A nanobody against a small CPxCG-related zinc finger protein

The starting design is a 121-residue nanobody that meets its target, a small CPxCG-related zinc finger protein from Actinomycetes, through its three CDR loops and part of its framework. All structures and effects on binding described here are computed, not measured.

Target sequence: MGEDWRLTGQEASLVGRPLRLARWVPYRPGWDHDHCEFCWAEISDDETSHADFSEAWVTADDNRTWVCPACFDDFRGRFGWTIVT

Starting design: EVQLVESGGGLVQAGGSLRLSCAASGRTSSITDYGWFRQAPGKERTFVARIIWSTGDTYYADSVKGRFTISRDNAKNTVYLQMNSLKPEDTAIYYCAALVLEPDYRYGLYWGQGTQVTVSS

Predicted starting complex, target first:
């Protein structure tokens, strides 16, 4: 039962994950942006485009899933993220 | 790659209705989610509606609940936004977006070019 449009149930895999704050870099050549898992904000290093953030939280164990700063603050209690430095 | 093309925008009187379409092409079988977002003049882009392709579950911004409906046509790889009871504050460029599962199990997010909706008093 979600009253928040950002919570669809597909994000359940993020429960308890280690997150680190990182400057965005492409995970491979040609990958030009990622997005917040919750709100779809664009996370990229392209300051001439529509990047919403160039720094955000990423799953520290695999570097695959990003969470923008606003959604990190909103959801860290619900998801129990650990901070990796 | 996936490409998205919005259509159906235009000028409409307050209280009126409009139906937006978003036609997807390319690797459309890998699309997992569609969304509609909008950007009003001088403001940041904001969420409107989202549909989970596999389940049909839908989500709406509070400002459009009861007035807007997102729906899909699986055969045409097309998603729609039915907009009823339109208000001047609904004036914006409306963007279609899609989440695509890439072969390495990462999600790519793709955007259309946008279609203008203008609601006059």
């Amino acid at each position: 039962m979600g009253e928040d449009w950002r919570l669809t149930g597909q994000e359940a895999s993020l429960v308890g994950r280690p997150l680190r704050l990182a400057r965005w870099v492409p995970y491979r050549p040609g990958w030009d942006h990622d997005h917040c898992e919750f709100c779809w904000a664009e996370i990229s290093d392209d300051e001439t485009s529509h990047a919403d953030f160039s720094e955000a939280w990423v799953t520290a164990d695999d570097n695959r899933t990003w969470v923008c700063p606003a959604c990190f603050d909103d959801f860290r209690g619900r998801f129990g993220w650990t901070i990796v430095t | 790659e996936v490409q998205l093309v919005e259509s159906g925008g235009g000028l409409v009187q307050a209280g009126g209705s409009l139906r937006l379409s978003c036609a997807a092409s390319g690797r459309t079988s890998s699309i997992t989610d569609y969304g509609w977002f909008r950007q009003a003049p001088g403001k940041e882009r904001t969420f409107v509606a989202r549909i989970i392709w596999s389940t049909g579950d839908t989500y709406y911004a509070d400002s459009v609940k009861g007035r807007f409906t997102i729906s899909r046509d699986n055969a045409k790889n097309t998603v729609y936004l039915q907009m009823n009871s339109l208000k001047p504050e609904d004036t914006a460029i409306y963007y279609c977006a899609a989440l695509v599962l890439e072969p390495d199990y990462r999600y790519g997010l793709y955007w259309g070019q946008g279609t203008q909706v203008t609601v006059s008093s």

Numbering runs sequentially along each chain, without an antibody scheme. The binder's Asp33, Phe37, Arg50, Ala97, Leu99 and Leu109 gather around target Trp40. CDR2 covers target Thr8 and Gln10, while CDR3 reaches across target Tyr27, Trp31, His33, His35 and Arg64. In the framework, Phe37 and Phe47 touch target Trp5, and Arg45 forms a salt bridge with target Asp52. Every substitution is in the binder, and each design is compared with its parent, the best design so far.

Asp104Ile replaces a CDR3 residue that rests against target Tyr27, hydrogen-bonds to it, and makes a backbone hydrogen bond to target Arg64. Predicted affinity falls sharply. Isoleucine keeps the backbone bond but leaves Tyr27 and touches target Arg28. Elsewhere, the binder's Arg45, Ile52 and Glu102 lose contacts with target Asp52, Gln10 and Trp31, respectively. A hydrocarbon side chain cannot hydrogen-bond to Tyr27, and losing that anchor probably shifts the whole binder.

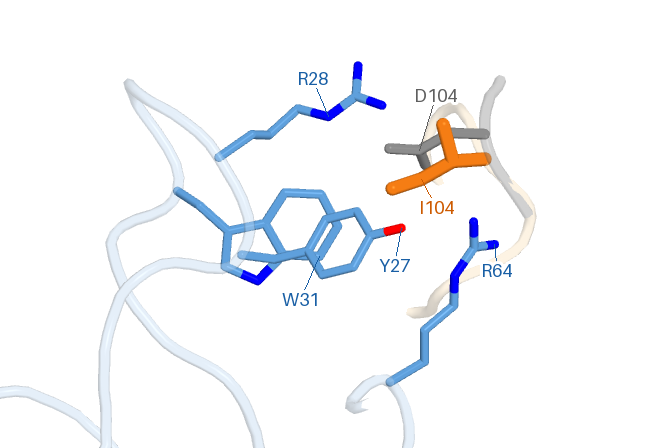
Asp104Ile near target Tyr27, Arg28, Trp31 and Arg64, with the old side chain in gray, the new one in orange and target residues in blue. The close-ups each come from a single predicted structure, whose polar contacts are dashed; the discussion ignores those that don't recur across predictions.

Tyr107Phe removes a hydroxyl from a CDR3 residue that only grazes target Trp31 and His35. The predicted effect is neutral, and the parent stays. Phenylalanine makes the same faint contacts, so the hydroxyl seems to contribute little.

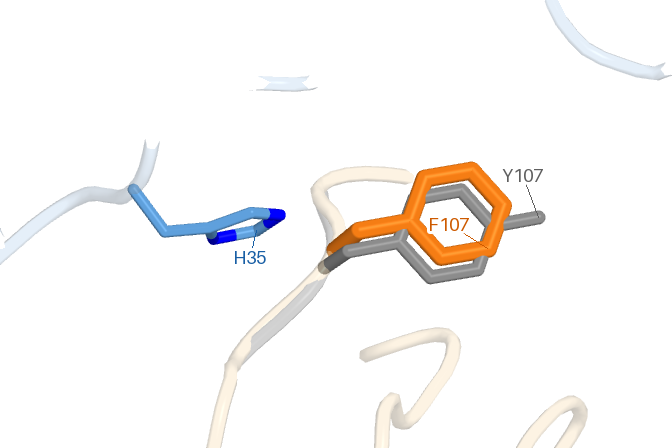
Tyr107Phe beside target His35.

Asp33Leu + Arg106Gly changes two loops. In CDR1, Asp33 touches target Trp40. In CDR3, Arg106 lies against target Tyr27, Trp31 and the like-charged Arg64, and hydrogen-bonds to the backbone of target Asn63. The pair is computed to be strongly unfavorable. No reliable placement of the binder emerges, so the new contacts are unknown. Glycine gives up a long side chain that can lie along aromatic rings, though leucine may also fit poorly beside Trp40.

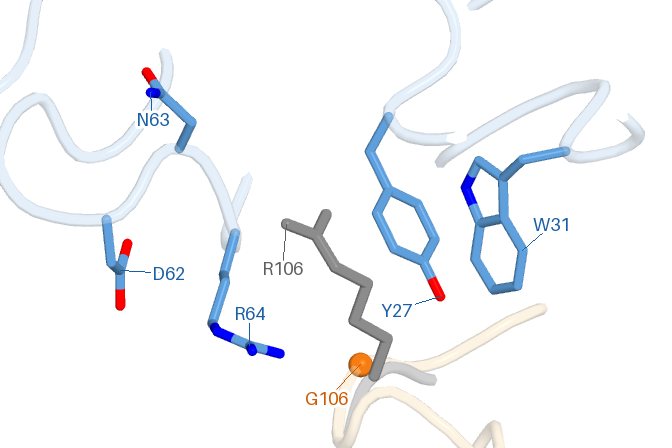
Arg106Gly overlaid on the parent's pose, with target Tyr27, Trp31, Asn63 and Arg64.

Gly35Leu + Asp104Ser enlarges a CDR1 residue that just brushes target Trp40 and shortens the aspartate that bonds to target Tyr27 and Arg64. This is predicted to weaken binding greatly, and the arrangement of the complex becomes uncertain. Leucine may crowd Trp40, or serine may be too short to reach Tyr27. The two effects cannot be separated.

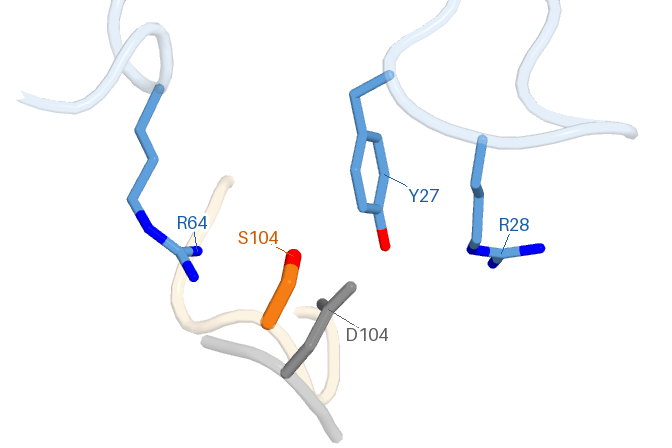
Asp104Ser overlaid on the parent's pose, with target Tyr27, Arg28 and Arg64.

Arg50Ile + Leu99Val alters two neighbors of target Trp40. Arg50 in CDR2 also touches target Thr8 and hydrogen-bonds to target Gln10, while Leu99 in CDR3 also touches target His35. The modelled interface deteriorates badly, leaving no trustworthy pose. Both replacements are shorter and may leave gaps around the tryptophan, and isoleucine lacks arginine's hydrogen-bond donors.

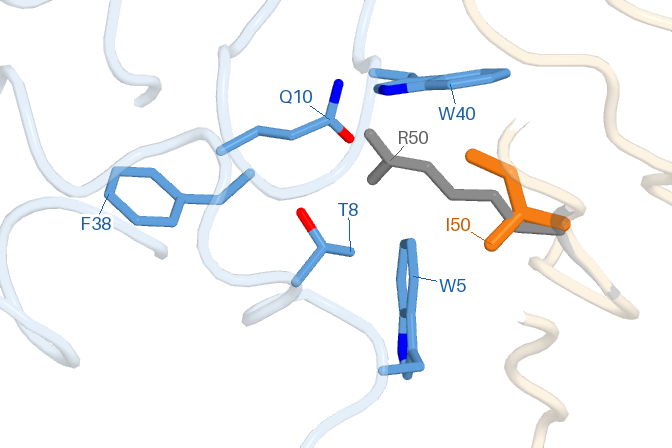
Arg50Ile overlaid on the parent's pose, with target Trp5, Thr8, Gln10, Phe38 and Trp40.

Arg106Glu + Leu109Phe reverses the charge next to target Tyr27, Trp31, Asn63 and Arg64. It also enlarges a CDR3 leucine that contacts target His35 and Trp40 and bonds through its backbone to target His33. The predicted effect is strongly negative, and the binder's position is unresolved. Glutamate might seem a natural partner for Arg64, but it cannot donate a hydrogen bond to the Asn63 backbone, and target Asp34 and Asp62 are nearby. Phenylalanine could equally be too bulky for its site.

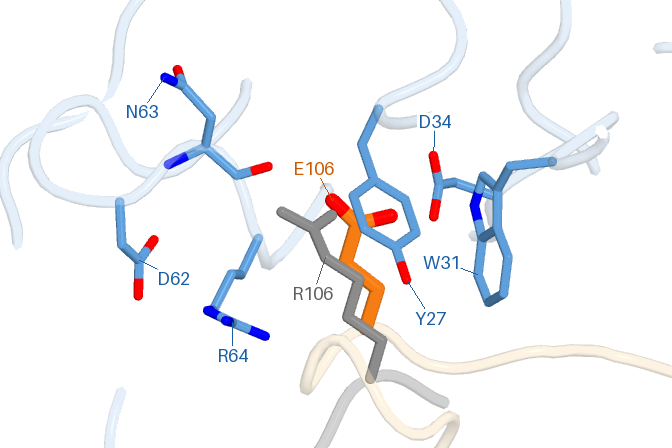
Arg106Glu overlaid on the parent's pose, with target Tyr27, Trp31, Asp34, Asp62, Asn63 and Arg64.

Asp33Gly + Gly108Phe removes a side chain that touches target Trp40 and adds one where CDR3 only skims target Trp31. Predicted affinity rises, and this design becomes the parent. Phe108 lies against target Trp31 and His33, while Gly33 keeps only faint contact with Trp40. The binder's Arg50 leaves target Thr8 and gains hydrogen bonds to the backbone of target Trp5 and Phe38. The new ring plausibly covers unused aromatic surface, and removing the aspartate may let Arg50 settle differently, but neither substitution can be credited alone.

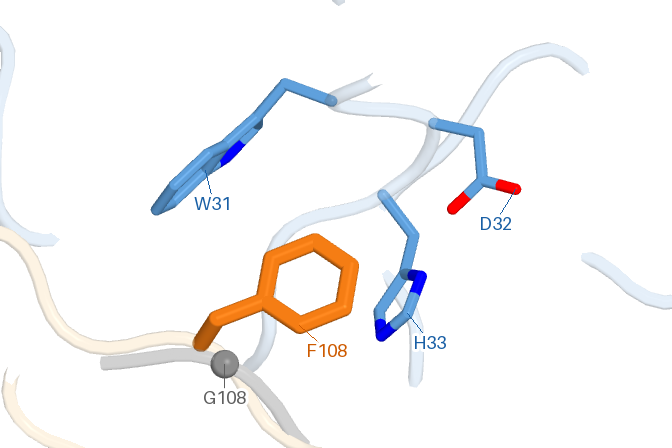
Gly108Phe with target Trp31, Asp32 and His33.

Arg50Tyr + Leu109Phe puts rings at two positions that touch target Trp40. Arg50 bonds to the backbone of target Trp5 and Phe38, and Leu109 meets target His33 and His35. The change is predicted to weaken binding severely, with no dependable model of the complex. Tyrosine is unlikely to reproduce arginine's backbone bonding. Leu109Phe has now appeared in two unfavorable pairs, which makes it suspect without proving it responsible.

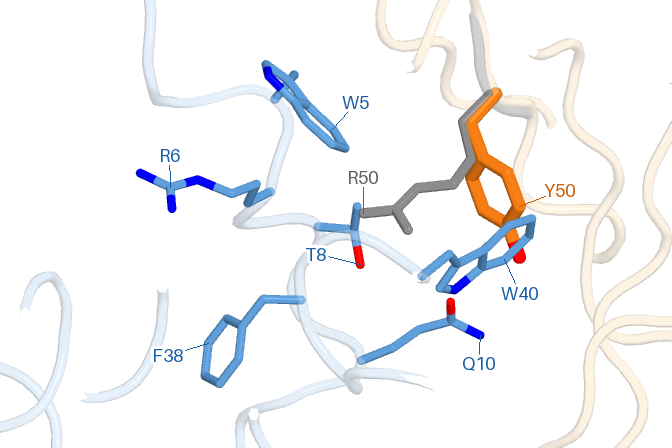
Arg50Tyr overlaid on the parent's pose, with target Trp5, Thr8, Gln10, Phe38 and Trp40.

Tyr34Gly + Tyr107Leu replaces two tyrosines with marginal contacts, one in CDR1 near target Trp40 and the other in CDR3 near target Trp31 and His35. Predicted affinity drops steeply, and the binder cannot be placed with confidence. Such faint contacts do not explain the loss. One or both substitutions may disturb the shape of the binder's own loops.

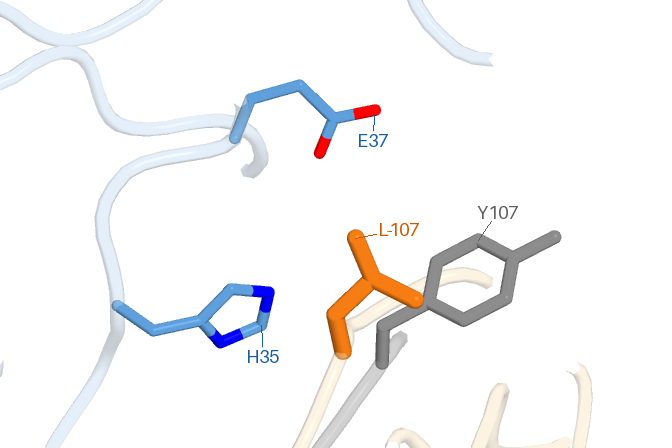
Tyr107Leu overlaid on the parent's pose, with target His35 and Glu37.

Gly33Leu + Phe108Gly adds bulk where glycine brushes target Trp40 and removes the ring lying against target Trp31 and His33. The result is computed to be highly unfavorable, without a credible pose. Losing the ring probably costs something, but the starting design docks with glycine at 108. Leucine at 33 is common to two designs that lose their pose, which suggests that it fits poorly there.

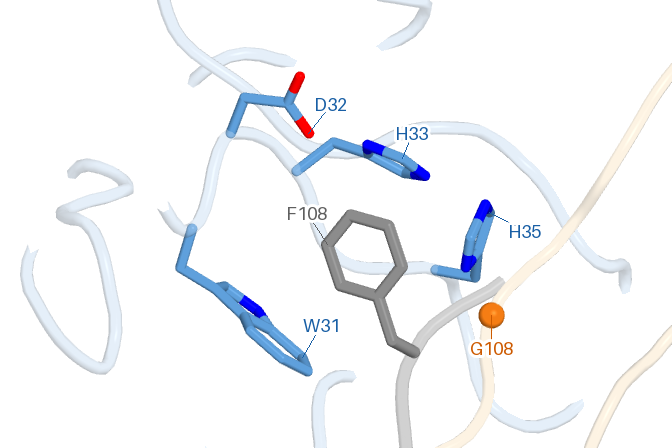
Phe108Gly with target Trp31, Asp32, His33 and His35.

Tyr34Trp + Arg106Tyr enlarges the residue grazing target Trp40 and replaces the arginine that contacts target Tyr27, Trp31, Asn63 and Arg64. The modelled interface deteriorates markedly. Trp34 still hardly reaches the target. Tyr106 keeps the contacts with Tyr27, Trp31 and Arg64 and adds a hydrogen bond to Arg64, but the bond to the Asn63 backbone is gone. That bond may matter more than relieving the charge repulsion, or tryptophan may strain CDR1.

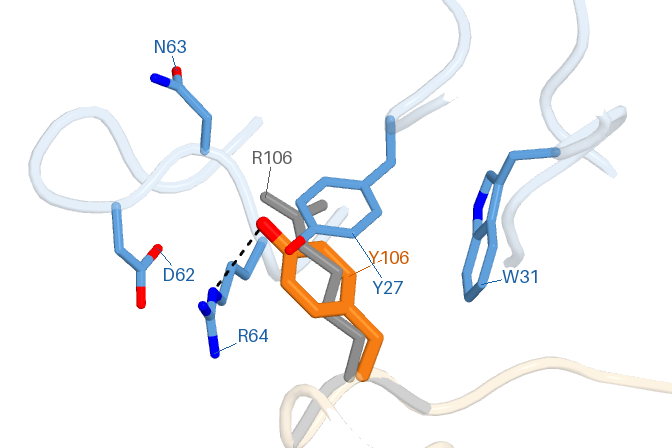
Arg106Tyr with target Tyr27, Trp31, Asp62, Asn63 and Arg64.

Tyr105Gly removes a CDR3 ring that makes only glancing contact with target Arg64. The predicted effect is positive, and the design takes over as parent. Glycine has the same marginal contact, so the contacts do not account for the gain. Its backbone freedom may help the loop position the binder's Asp104 and Arg106 on either side.

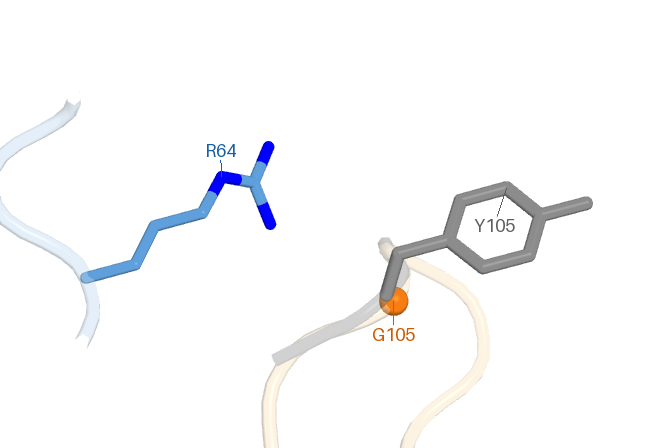
Tyr105Gly beside target Arg64.

Tyr34Ile + Leu99Arg changes the tyrosine at the edge of target Trp40 and the leucine touching target His35 and Trp40. The pair is predicted to strengthen binding and is carried forward in the new parent. Ile34 remains peripheral. Arg99 gives up His35 but stays against Trp40, forms a salt bridge with target Glu37, and touches and hydrogen-bonds to target Gln10. The binder's Thr32 also gains a backbone hydrogen bond to Gln10. Arginine seems suited to this mixed site, with its long stem beside the ring and its charged tip among polar partners, although its effect is not isolated from that of Ile34.

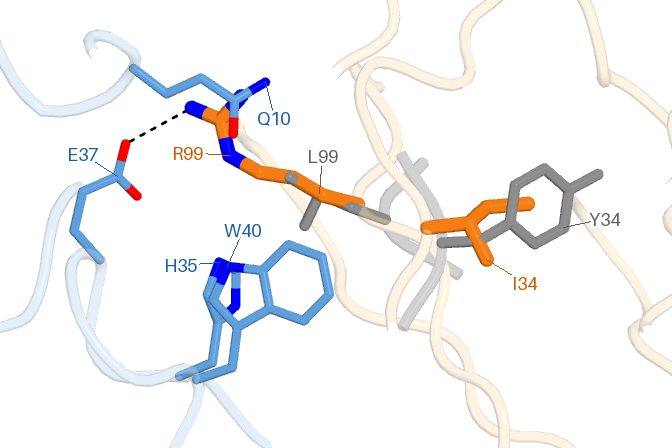
Leu99Arg and Tyr34Ile with target Gln10, His35, Glu37 and Trp40.

Tyr59Ile + Phe108Trp alters a CDR2 ring that now rests on target Trp5 and Thr8, and the CDR3 ring against target Trp31 and His33. Predicted affinity falls by a wide margin. Ile59 keeps the same partners, while Trp108 adds contact with target Asp32 and a hydrogen bond to His33, so the contacts offer no clear explanation. Isoleucine may cover Trp5 less well than a flat ring does, or tryptophan may be too large for a relaxed fit.

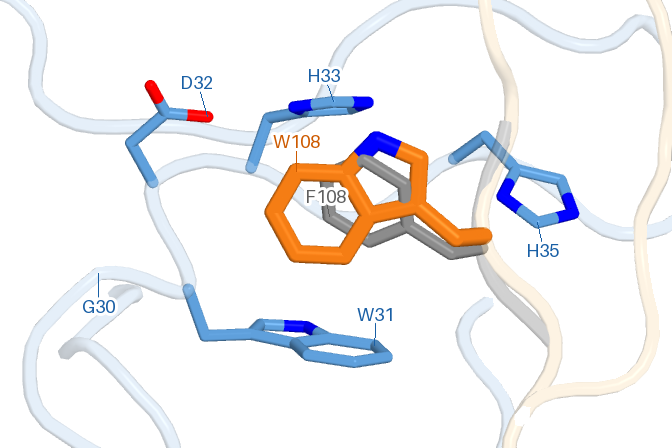
Phe108Trp with target Gly30, Trp31, Asp32, His33 and His35.

Ile34Gln puts a polar side chain at the CDR1 position that skirts target Trp40. Predicted affinity is essentially unchanged, and isoleucine is kept. Glutamine is just as peripheral, which suggests that the position does not depend on a hydrophobic contact with the target.

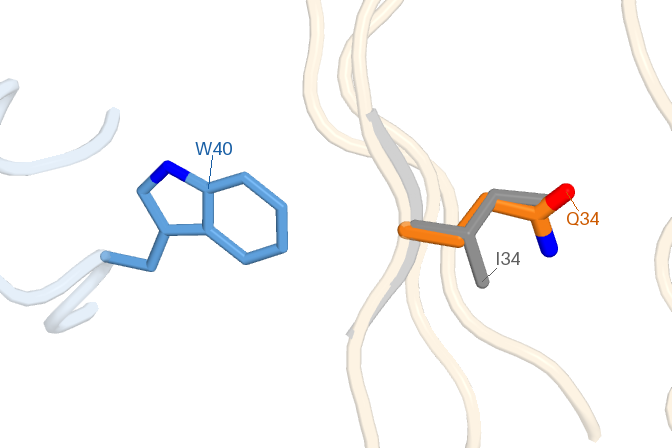
Ile34Gln beside target Trp40.

Phe108Tyr adds a hydroxyl to the ring lying against target Trp31 and His33. The modelled interface is about as good as before, so phenylalanine stays. Tyrosine preserves the ring contacts and hydrogen-bonds to target Asp32 and His33. These bonds may only repay the cost of displacing water from the polar groups.

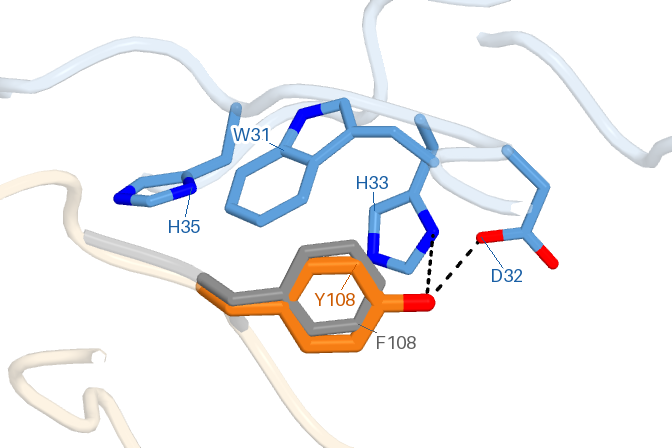
Phe108Tyr with target Trp31, Asp32, His33 and His35.

The best design overall carries Asp33Gly + Tyr34Ile + Leu99Arg + Tyr105Gly + Gly108Phe. Its interface is modelled with confidence, and it is predicted to bind far better than the starting design. In its framework, Arg45 pairs with target Glu42 and Lys65 with target Glu3, while Glu44 sits near the like-charged target Asp52.

Final design: EVQLVESGGGLVQAGGSLRLSCAASGRTSSITGIGWFRQAPGKERTFVARIIWSTGDTYYADSVKGRFTISRDNAKNTVYLQMNSLKPEDTAIYYCAARVLEPDGRYFLYWGQGTQVTVSS

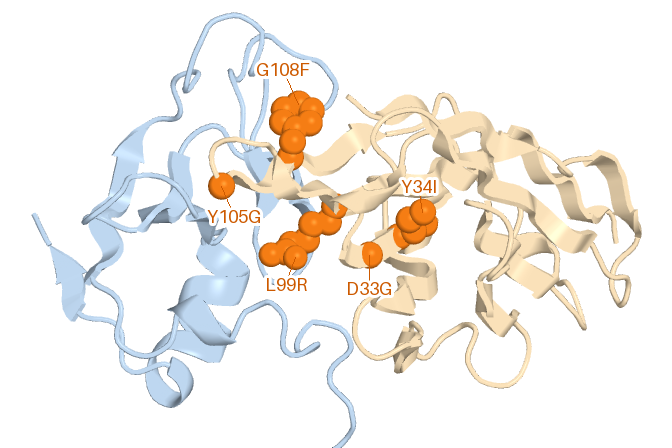
The whole final complex, with the target in pale blue, the binder in pale orange and side chains that differ from the start as orange spheres.

For this target, the predictions favor a binder that covers its aromatic residues and satisfies the polar groups beside them. Around target Trp40, that means the binder's Phe37, Ala97 and Leu109, with Arg50 bonding to the target backbone and Arg99 reaching target Gln10 and Glu37. The binder's Phe47 and Tyr59 cover target Trp5. In CDR3, the favored residues are aspartate at 104 to hydrogen-bond with target Tyr27, glycine at 105, and arginine at 106 to span target Tyr27 and Trp31 and bond to the Asn63 backbone. Phenylalanine or tyrosine suits 108, against target Trp31 and His33, and either also serves at 107. Position 34 accepts isoleucine or glutamine.

The clearest thing to avoid is a hydrophobic replacement such as isoleucine for the binder's Asp104. Replacing Arg50 or Arg106, placing leucine at 33 or 35, and enlarging 109 to phenylalanine or 108 to tryptophan also look unfavorable, though that evidence comes only from paired substitutions. Extra hydrogen bonds do not by themselves guarantee a gain in predicted affinity.